# An antibody Fv against the small subunit of exodeoxyribonuclease 7

The target was the small subunit of bacterial exodeoxyribonuclease 7: MTKFNFEKAMERLEQIIDNLESGNLSLDESIKVFEEGVELSKKCYEKLSKAELKVKQLIKTDSGEFELGLFSEENQ

The starting binder was this antibody Fv: VH: DVQLQESGPSLVKPSQTLSLTCSVTGDSVTSRLWSWIRKFPGNRLEYMGYVNRTGRIYYNPSLKSRISITRDTSKNQYYLDLNSVTTEDTATYYCANGGLAYWGQGTLVTVSA VL: DIVLTQSPATLSVTPGNSVSLSCRASQSISTYLHWYQQKSHESPRLLIKAASTLESGIPSRFSGSGSGTDFTLSINSVETEDFGMYFCQQNYLRPLTFGGGTKLEIK

The predicted pose of the binder on its target:
């Protein structure tokens, strides 16, 4: 039972990008590396989306229509 | 084919900056990820850092405050600067591509008073 | 940091015999393990990439296997030009690291 670690996933994604840039992978190796990258990216996106939704809910119940976009735009 | 060659001083005094050049032929310095590796006496290898195709840099945290890697696309070269050296920085320094398939011949740099 | 532990440190073999060299990673690195040979006064030479893919120009007597944490380099029928140092290297996570090496020497 392994829990997802966002910071480790981001570190792995950075290395995946550099491995793809190394220029020494076969086509089959590149596809495998790319597929890992896509899967990790999906998990990272899902984690951020859940966190954004939770923040919007907290802001809405506390002060009404406070704009959550300030946090999302600054993080982009 | 791709060839790499290190150049620079073979002797550097403690506290000075060690500066090395890697000259790349047979490929562009912007078309691959390029690395610096060193081998200490006793056969221990250390991956020092790299510059990727877009110019993004990575440094090994063990060297982060002392290391600088840069490149010059017009000369087709990339460089290593290692600041504040001590005798523990005595090693053979290699340049190599990111997949470590192409290596320079290596240059021994001795740090001694 | 991912530690790569190579064993044995030294391996003595008579030419013609087969050997296996071990590299163990401190955590799973999938198949992102590469093998290098370095002879005296030479630069490292890539033998095996991605645990098992033989690099172009490397004799077929070399082969690699393993995934996760346990990796093996095999040399069938060792030849006199095979003596030297062998290193494993991982590019799964930063910092990229090398094993401590195995010296292959004539018995």
């Amino acid at each position: 039972m392994t829990k997802f670690n966002f910071e480790k996933a981001m570190e792995r994604l950075e290395q995946i990008i550099d491995n793809l840039e190394s220029g020494n992978l076969s086509l089959d190796e590149s596809i495998k590396v790319f597929e890992e990258g896509v899967e990790l990216s999906k998990k990272c996106y899902e984690k951020l989306s859940k966190a954004e939704l939770k923040v919007k809910q907290l802001i809405k119940t506390d002060s009404g229509e406070f704009e959550l976009g300030l946090f999302s735009e600054e993080n982009q | 084919d791709v060839q790499l060659q290190e150049s620079g001083p073979s002797l550097v005094k403690p506290s000075q900056t060690l500066s090395l050049t890697c000259s790349v032929t047979g490929d562009s310095v912007t078309s691959r990820l390029w690395s610096w590796i060193r081998k200490f006496p006793g056969n221990r290898l250390e991956y020092m850092g790299y510059v990727n195709r877009t110019g993004r840099i990575y440094y090994n945290p063990s060297l982060k405050s002392r290391i600088s890697i840069t490149r010059d696309t017009s000369k087709n070269q990339y460089y290593l600067d290692l600041n504040s050296v001590t005798t523990e920085d005595t090693a053979t320094y290699y340049c190599a591509n990111g997949g470590l398939a192409y290596w320079g011949q290596g240059t021994l740099v001795t740090v001694s008073a | 940091d991912i530690v790569l532990t190579q064993s044995p440190a030294t391996l003595s073999v008579t030419p013609g015999n087969s050997v296996s060299l071990s590299c163990r990673a401190s955590q799973s690195i999938s198949t992102y393990l590469h093998w290098y040979q370095q002879k005296s006064h030479e630069s490292p030479r890539l033998l095996i990439k991605a645990a098992s893919t033989l690099e172009s120009g490397i004799p077929s007597r070399f082969s690699g296997s393993g995934s996760g944490t346990d990796f093996t380099l095999s040399i069938n029928s060792v030849e006199t030009e095979d003596f030297g140092m062998y290193f494993c290297q991982q590019n799964y996570l930063r910092p990229l690291t090398f094993g401590g090496g195995t010296k292959l020497e004539i018995k």

All structures and binding outcomes described here were computed, not measured. H: and L: mark the binder's heavy and light chains, each numbered sequentially, and residues without a prefix belong to the target.

## The site

The site was largely helical and acidic. It ran from E11 to S22, through the loop residue N24, and on to a helical stretch from E29 to E36. At the start, the heavy chain gathered around D18 and E21. CDR-L3 lay along E11, R12, E14, D18 and N19, while L:Y32 reached R12, V33 and E36. Each round was built on the best design so far, called the current lead.

## CDR-H2 and the light-chain loops

Round 1 made the mutation H:N52Y in CDR-H2, where the asparagine had hydrogen-bonded to E21. The variant was predicted to engage the target more strongly than the starting design did, and it became the current lead. The tyrosine packed against D18 and hydrogen-bonded to it, which may have outweighed the loss of the E21 bond and of a salt bridge between H:R56 and D18.

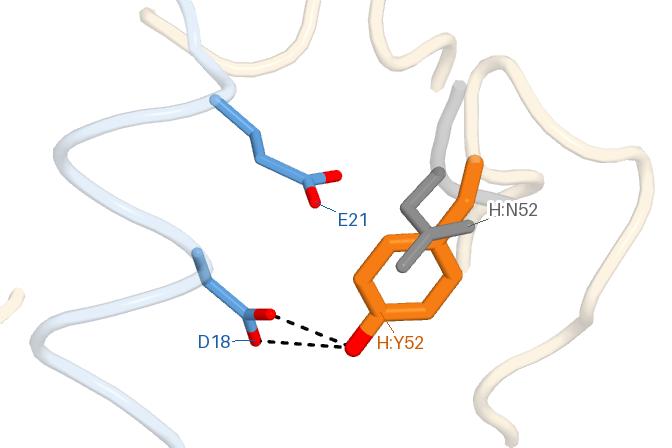
H:N52Y near D18 and E21, with the old side chain in gray, the new one in orange and target residues in blue. Dashes in these pictures mark polar contacts in a single prediction; only those that persist from model to model count as bonds in the text.

Round 2 tried H:Y52N + L:Y32N. H:Y52 had held D18, while L:Y32, in CDR-L1, had hydrogen-bonded to R12 and E36 and packed against R12 and V33. The pair was expected to leave the complex about as strong as before, and the lead stayed. H:N52 returned to E21, and L:N32 only grazed the target. New contacts elsewhere, including L:A50 against E29 and L:R94 to Q15, may have compensated.

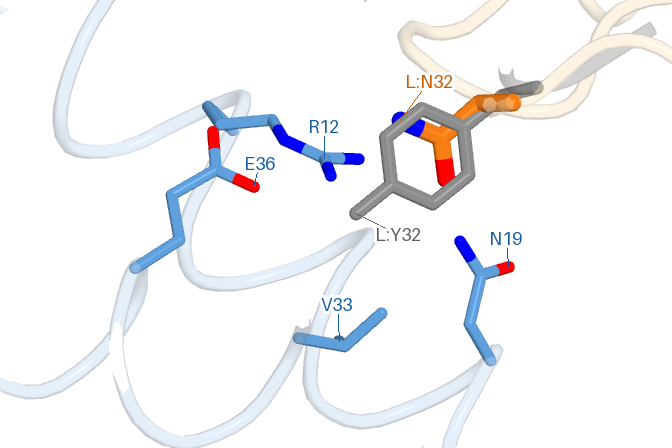
L:Y32N beside R12, N19, V33 and E36.

Round 3 combined L:N91G + L:L93R in CDR-L3. The asparagine had hydrogen-bonded to N19 and, through its backbone, to Q15 and N19; the leucine had rested on E11 and R12. In silico, affinity declined sharply relative to the lead. No reliable pose emerged, so any explanation is tentative: glycine may have loosened the loop, or arginine may have been repelled by R12.

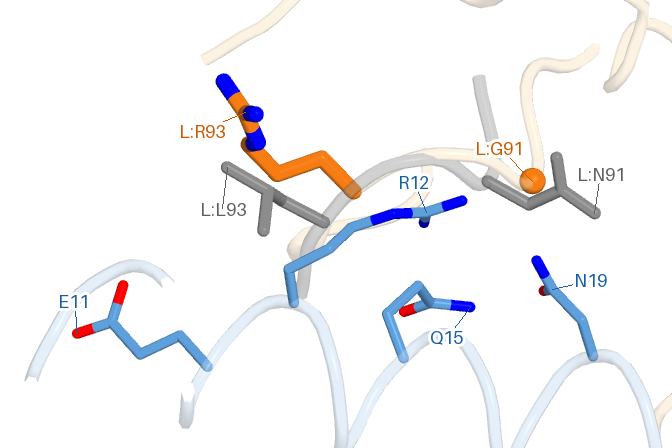
L:N91G + L:L93R with E11, R12, Q15 and N19.

## Around D18 and S22

Round 4 paired H:Y52N + H:G98N, replacing the tyrosine on D18 and a CDR-H3 glycine that had brushed S22. With both applied, predicted binding was reduced. H:N52 hydrogen-bonded to D18 and E21, and H:N98 packed against S22, but L:N91 lost its backbone bond to Q15. Since the pair also undid round 1, the cost could not be assigned to H:G98N.

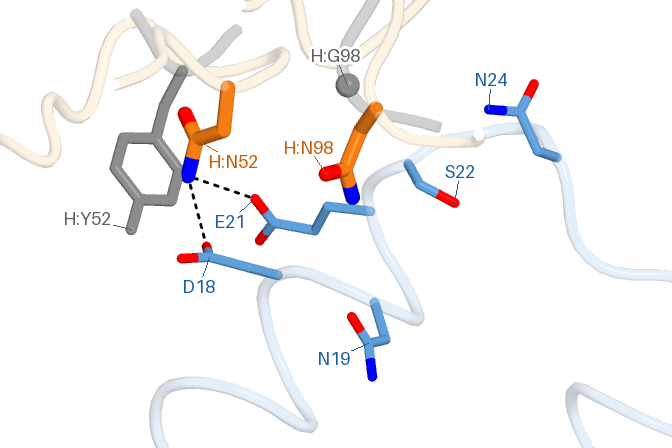
H:Y52N + H:G98N among D18, N19, E21, S22 and N24.

Round 5 tested H:R32G alone, removing a CDR-H1 arginine that had only skimmed S22 and G23. In this model, the binder appeared no better or worse at binding, and the mutation was not kept. The glycine made marginal contact with E21. Despite the acidic surface nearby, the arginine's charge seemed to have contributed little.

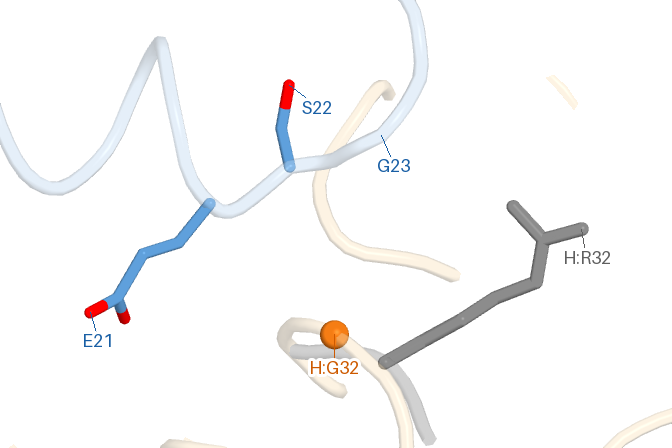
H:R32G near E21, S22 and G23.

Round 6 introduced H:Y52K + L:Y92R. The first tyrosine had held D18; the second, in CDR-L3, had packed against R12 and bonded to it through the backbone. In terms of predicted binding, this was a step backward. H:K52 formed a salt bridge with D18 and L:R92 formed one with E36, but L:R92 also lay against the positive R12. That repulsion, or the loss of aromatic packing, may have outweighed the new charge pairs.

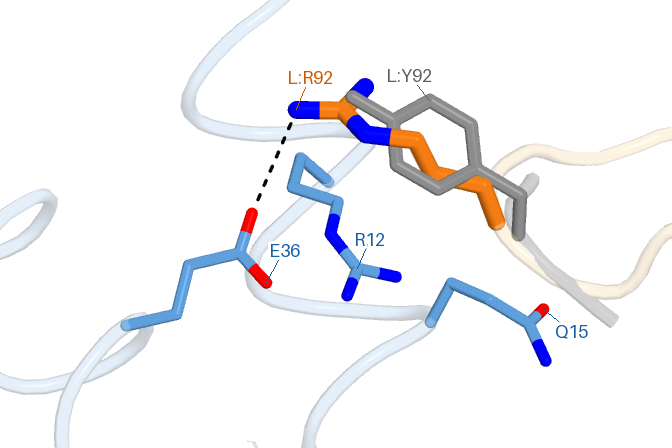
L:Y92R with R12, Q15 and E36.

## The N24 loop and E29

Round 7 tried H:R32G + L:K49H. The arginine had lain at the edge of S22 and G23, and the framework lysine had hydrogen-bonded to the backbone of N24. The variant was predicted to engage the target about as strongly as the lead did, and was set aside. H:G32 again brushed E21, while the histidine packed against E29 and hydrogen-bonded to it, apparently an even exchange.

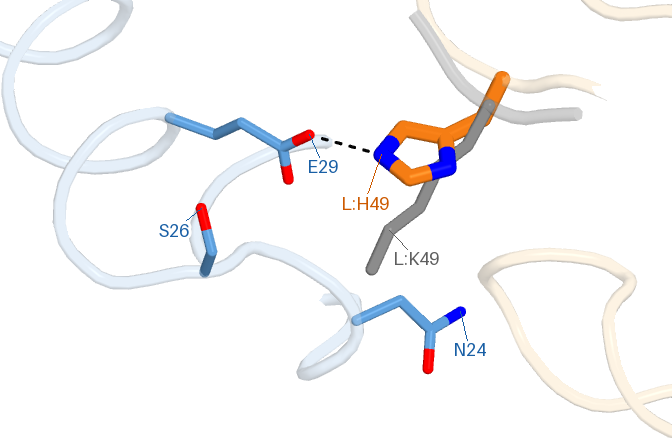
L:K49H near N24, S26 and E29.

Round 8 tested H:T54Y + L:K49H, changing a CDR-H2 threonine with no stable target contact and the same lysine at N24. This pair was expected to leave the strength of the complex essentially unchanged, so the lead stayed. The histidine again settled on E29, and the tyrosine found no lasting partner that could have made use of its ring.

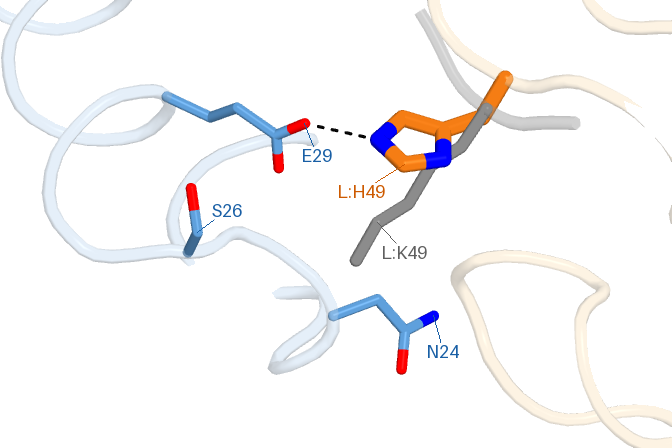
L:K49H with N24, S26 and E29.

## CDR-H1 and the third loops

Round 9 made H:L33W + L:L96Y. H:L33, in CDR-H1, had packed against D18, and L:L96, in CDR-L3, had only grazed Q15. In silico, affinity fell far below that of the lead. The variant could not be placed on the target with confidence. Two larger rings may have crowded the interface, though neither was tested alone.

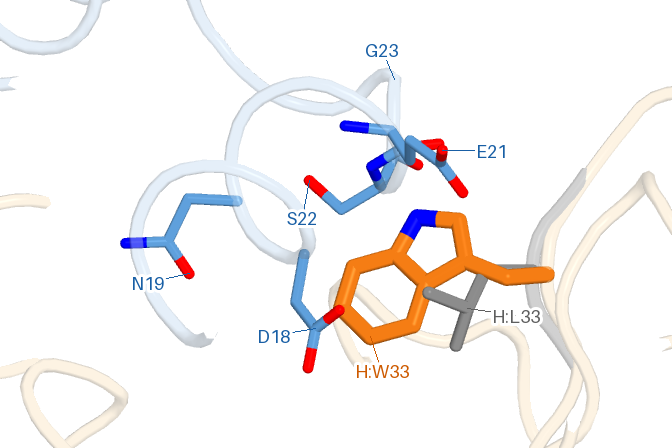
H:L33W laid onto the earlier design's pose, with D18, N19, E21, S22 and G23.

Round 10 combined H:Y52N + H:A101V, replacing the tyrosine on D18 and a CDR-H3 alanine just within reach of N24. With these applied, predicted binding was enhanced, and the variant became the current lead. H:N52 bonded to E21 again, and the valine packed against N24. Because round 1 had favored tyrosine over asparagine, the valine's extra surface was the likelier source of the gain. The lead now differed from the start only by H:A101V.

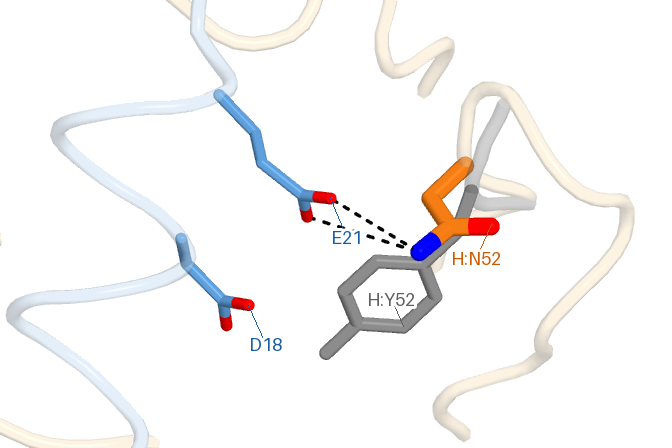
H:Y52N beside D18 and E21.

## The light chain from R12 to E29

Round 11 tried L:K49N + L:Y92D. In the new lead the lysine had formed a salt bridge with E29, while the tyrosine still lay on R12. In this model, the pair appeared to leave the binder much worse at binding. No dependable pose was found. The variant gave up a positive charge and added a negative one, plausibly a poor match for an acidic site, and it also lacked the ring on R12.

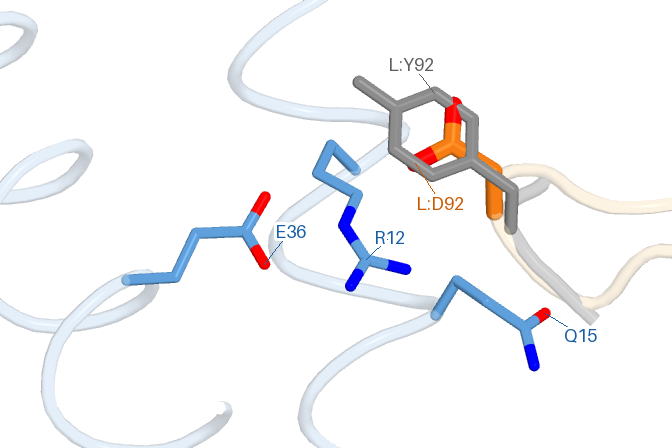
L:Y92D with R12, Q15 and E36.

Round 12 introduced L:R94K + L:L96K in CDR-L3. The arginine had formed salt bridges with both E14 and D18, and the leucine had brushed Q15. In terms of predicted binding, this was a loss relative to the lead. L:K94 kept only the D18 bridge, and L:K96 gained no firm contact. Arginine's broad guanidinium group can span two carboxylates more readily than lysine's single amine, which may explain part of the decline.

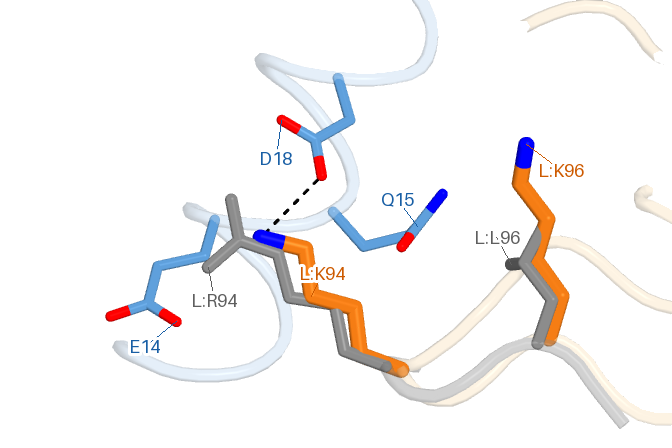
L:R94K + L:L96K near E14, Q15 and D18.

Round 13 paired H:R32Y + L:Y32V, changing the arginine beside S22 and G23 and the tyrosine spanning R12, V33 and E36. The variant was predicted to engage the target far less strongly than the lead did. The valine only grazed R12. H:Y32 packed against G23 and N24, while H:L33 lost D18, H:V101 lost N24, and H:N52 switched from E21 to D18. Since round 2 had tolerated losing the light-chain tyrosine, this heavy-chain rearrangement may have shared the blame.

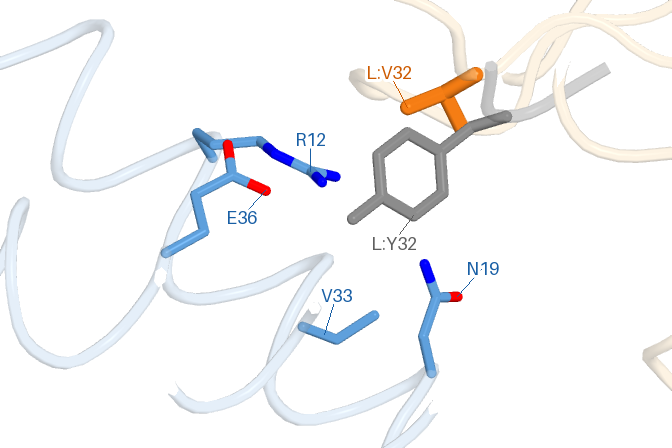
L:Y32V with R12, N19, V33 and E36.

Round 14 tested H:R32Q + L:Y92A, replacing the same peripheral arginine and the tyrosine packed on R12. The pair was expected to weaken the complex greatly. The glutamine made only marginal contacts. The alanine kept the backbone bond to R12 but not the packing, and L:N91 lost its bond to Q15. All three replacements of L:Y92 had occurred in losing pairs, suggesting that the ring mattered, although none isolated it.

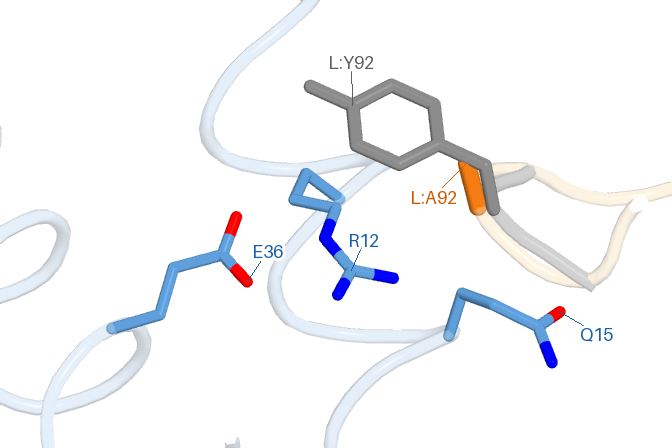
L:Y92A beside R12, Q15 and E36.

## From D18 to E29

Round 15 made the single mutation H:L33A, shortening the leucine that had packed against D18. In silico, affinity declined relative to the lead. The alanine had no stable target contact and was presumably too short to reach. Together with the tryptophan variant of round 9, this suggested a position suited to a medium-sized side chain.

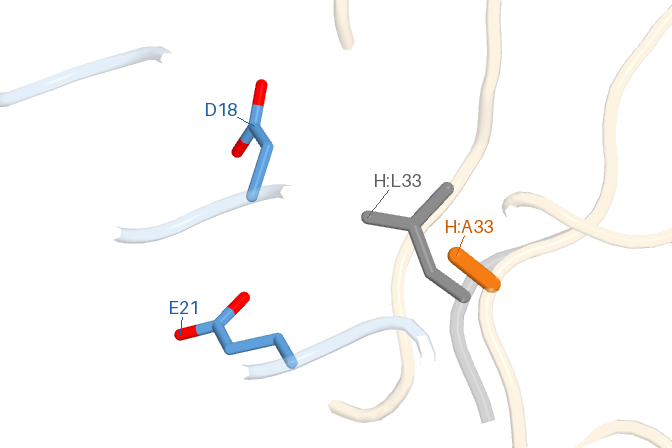
H:L33A near D18 and E21.

Round 16 applied H:R32G + L:K49H, replacing the arginine near S22 and G23 and the lysine paired with E29. Predicted binding was enhanced, and both mutations were carried into the current lead. The histidine hydrogen-bonded to E29, and the glycine brushed E21 and S22. Elsewhere, H:L33 gained packing on E21, H:G99 a backbone bond to N24, and L:R94 a backbone bond to Q15, suggesting a closer overall fit. The same pair had been neutral in round 7, so its benefit apparently depended on the background, now H:N52 and H:V101.

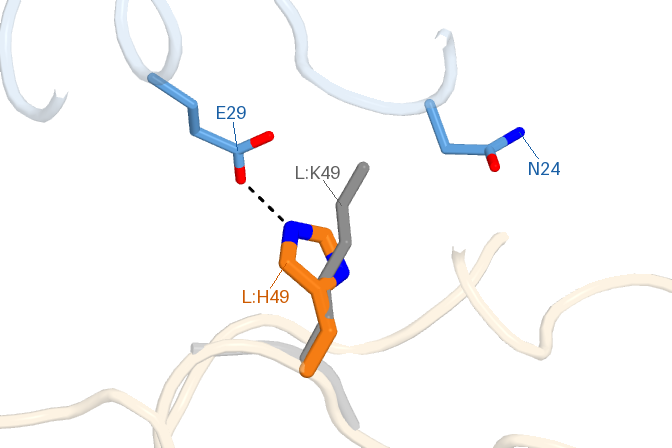
L:K49H with N24 and E29.

Round 17 tried H:T54Y + L:E55M, in CDR-H2 and CDR-L2, where neither old residue had held a lasting target contact. In this model, binding appeared neither better nor worse, and the lead stayed. The tyrosine just reached E21 and the methionine found no partner, so both positions were probably too peripheral to matter.

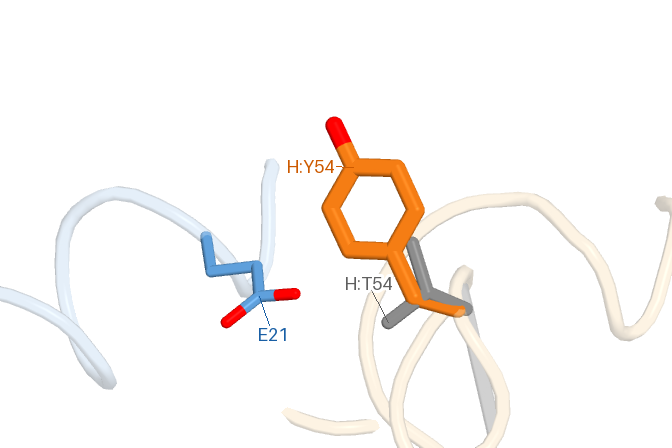
H:T54Y near E21.

Round 18 tested H:G98Y alone, replacing the CDR-H3 glycine that had skimmed S22 and N24. In terms of predicted binding, it was a large step backward. The tyrosine hydrogen-bonded to Q15 and N19 and packed against D18, N19 and S22. However, H:N52 lost E21, and both H:N97 and H:V101 lost N24. The ring probably made its contacts by displacing its neighbors; the asparagine variant of round 4 was also consistent with limited room here.

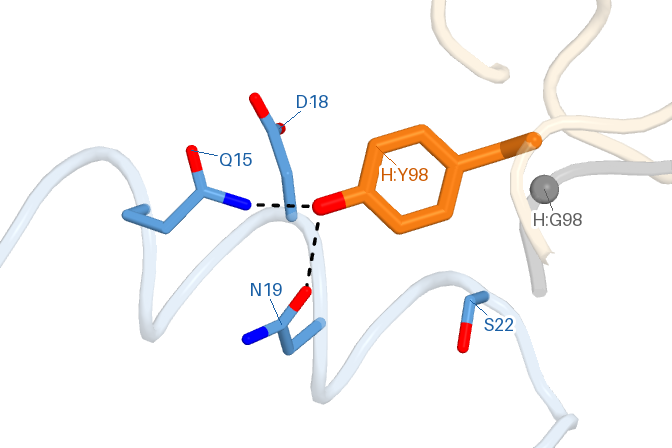
H:G98Y among Q15, D18, N19 and S22.

## What this target wants

The best design came from round 16 and carried H:R32G + H:A101V + L:K49H. It was predicted to bind far better than the start, with moderate confidence in the modelled interface.

Its sequence was: VH: DVQLQESGPSLVKPSQTLSLTCSVTGDSVTSGLWSWIRKFPGNRLEYMGYVNRTGRIYYNPSLKSRISITRDTSKNQYYLDLNSVTTEDTATYYCANGGLVYWGQGTLVTVSA VL: DIVLTQSPATLSVTPGNSVSLSCRASQSISTYLHWYQQKSHESPRLLIHAASTLESGIPSRFSGSGSGTDFTLSINSVETEDFGMYFCQQNYLRPLTFGGGTKLEIK

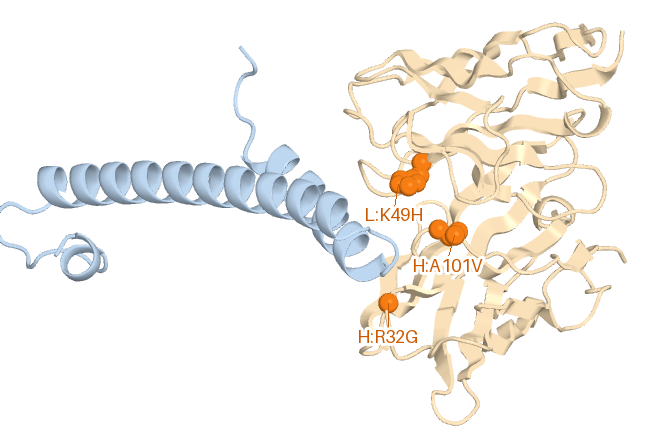
The final complex, with the target in pale blue, the binder in pale orange and side chains that differ from the start as orange spheres.

The predictions favored meeting the acidic patch of E14, D18 and E21 with arginines and hydrogen bonds. L:R94 bridged E14 and D18, supported in the final model by H:Y50, H:N52, H:R53 and H:R56, while the medium-sized, nonpolar H:L33 supplied packing. Tyrosine was also workable at H:52. Around R12, the favored designs kept the ring of L:Y92, the leucine at L:93 and, less conclusively, L:Y32, with L:N91 bonding to Q15 and N19. Near N24 and E29, they combined valine at H:101 with histidine at L:49 and glycine at H:32, the last two helping only in that later background.

The clearest things to avoid were bulk at H:98 and shortening H:L33. Paired mutations also argued against charged or small replacements for L:Y92, extra positive charge beside R12, and large rings at H:33 and L:96 together. Throughout, new contacts were worth little in the predictions when they came at the expense of those already holding the interface.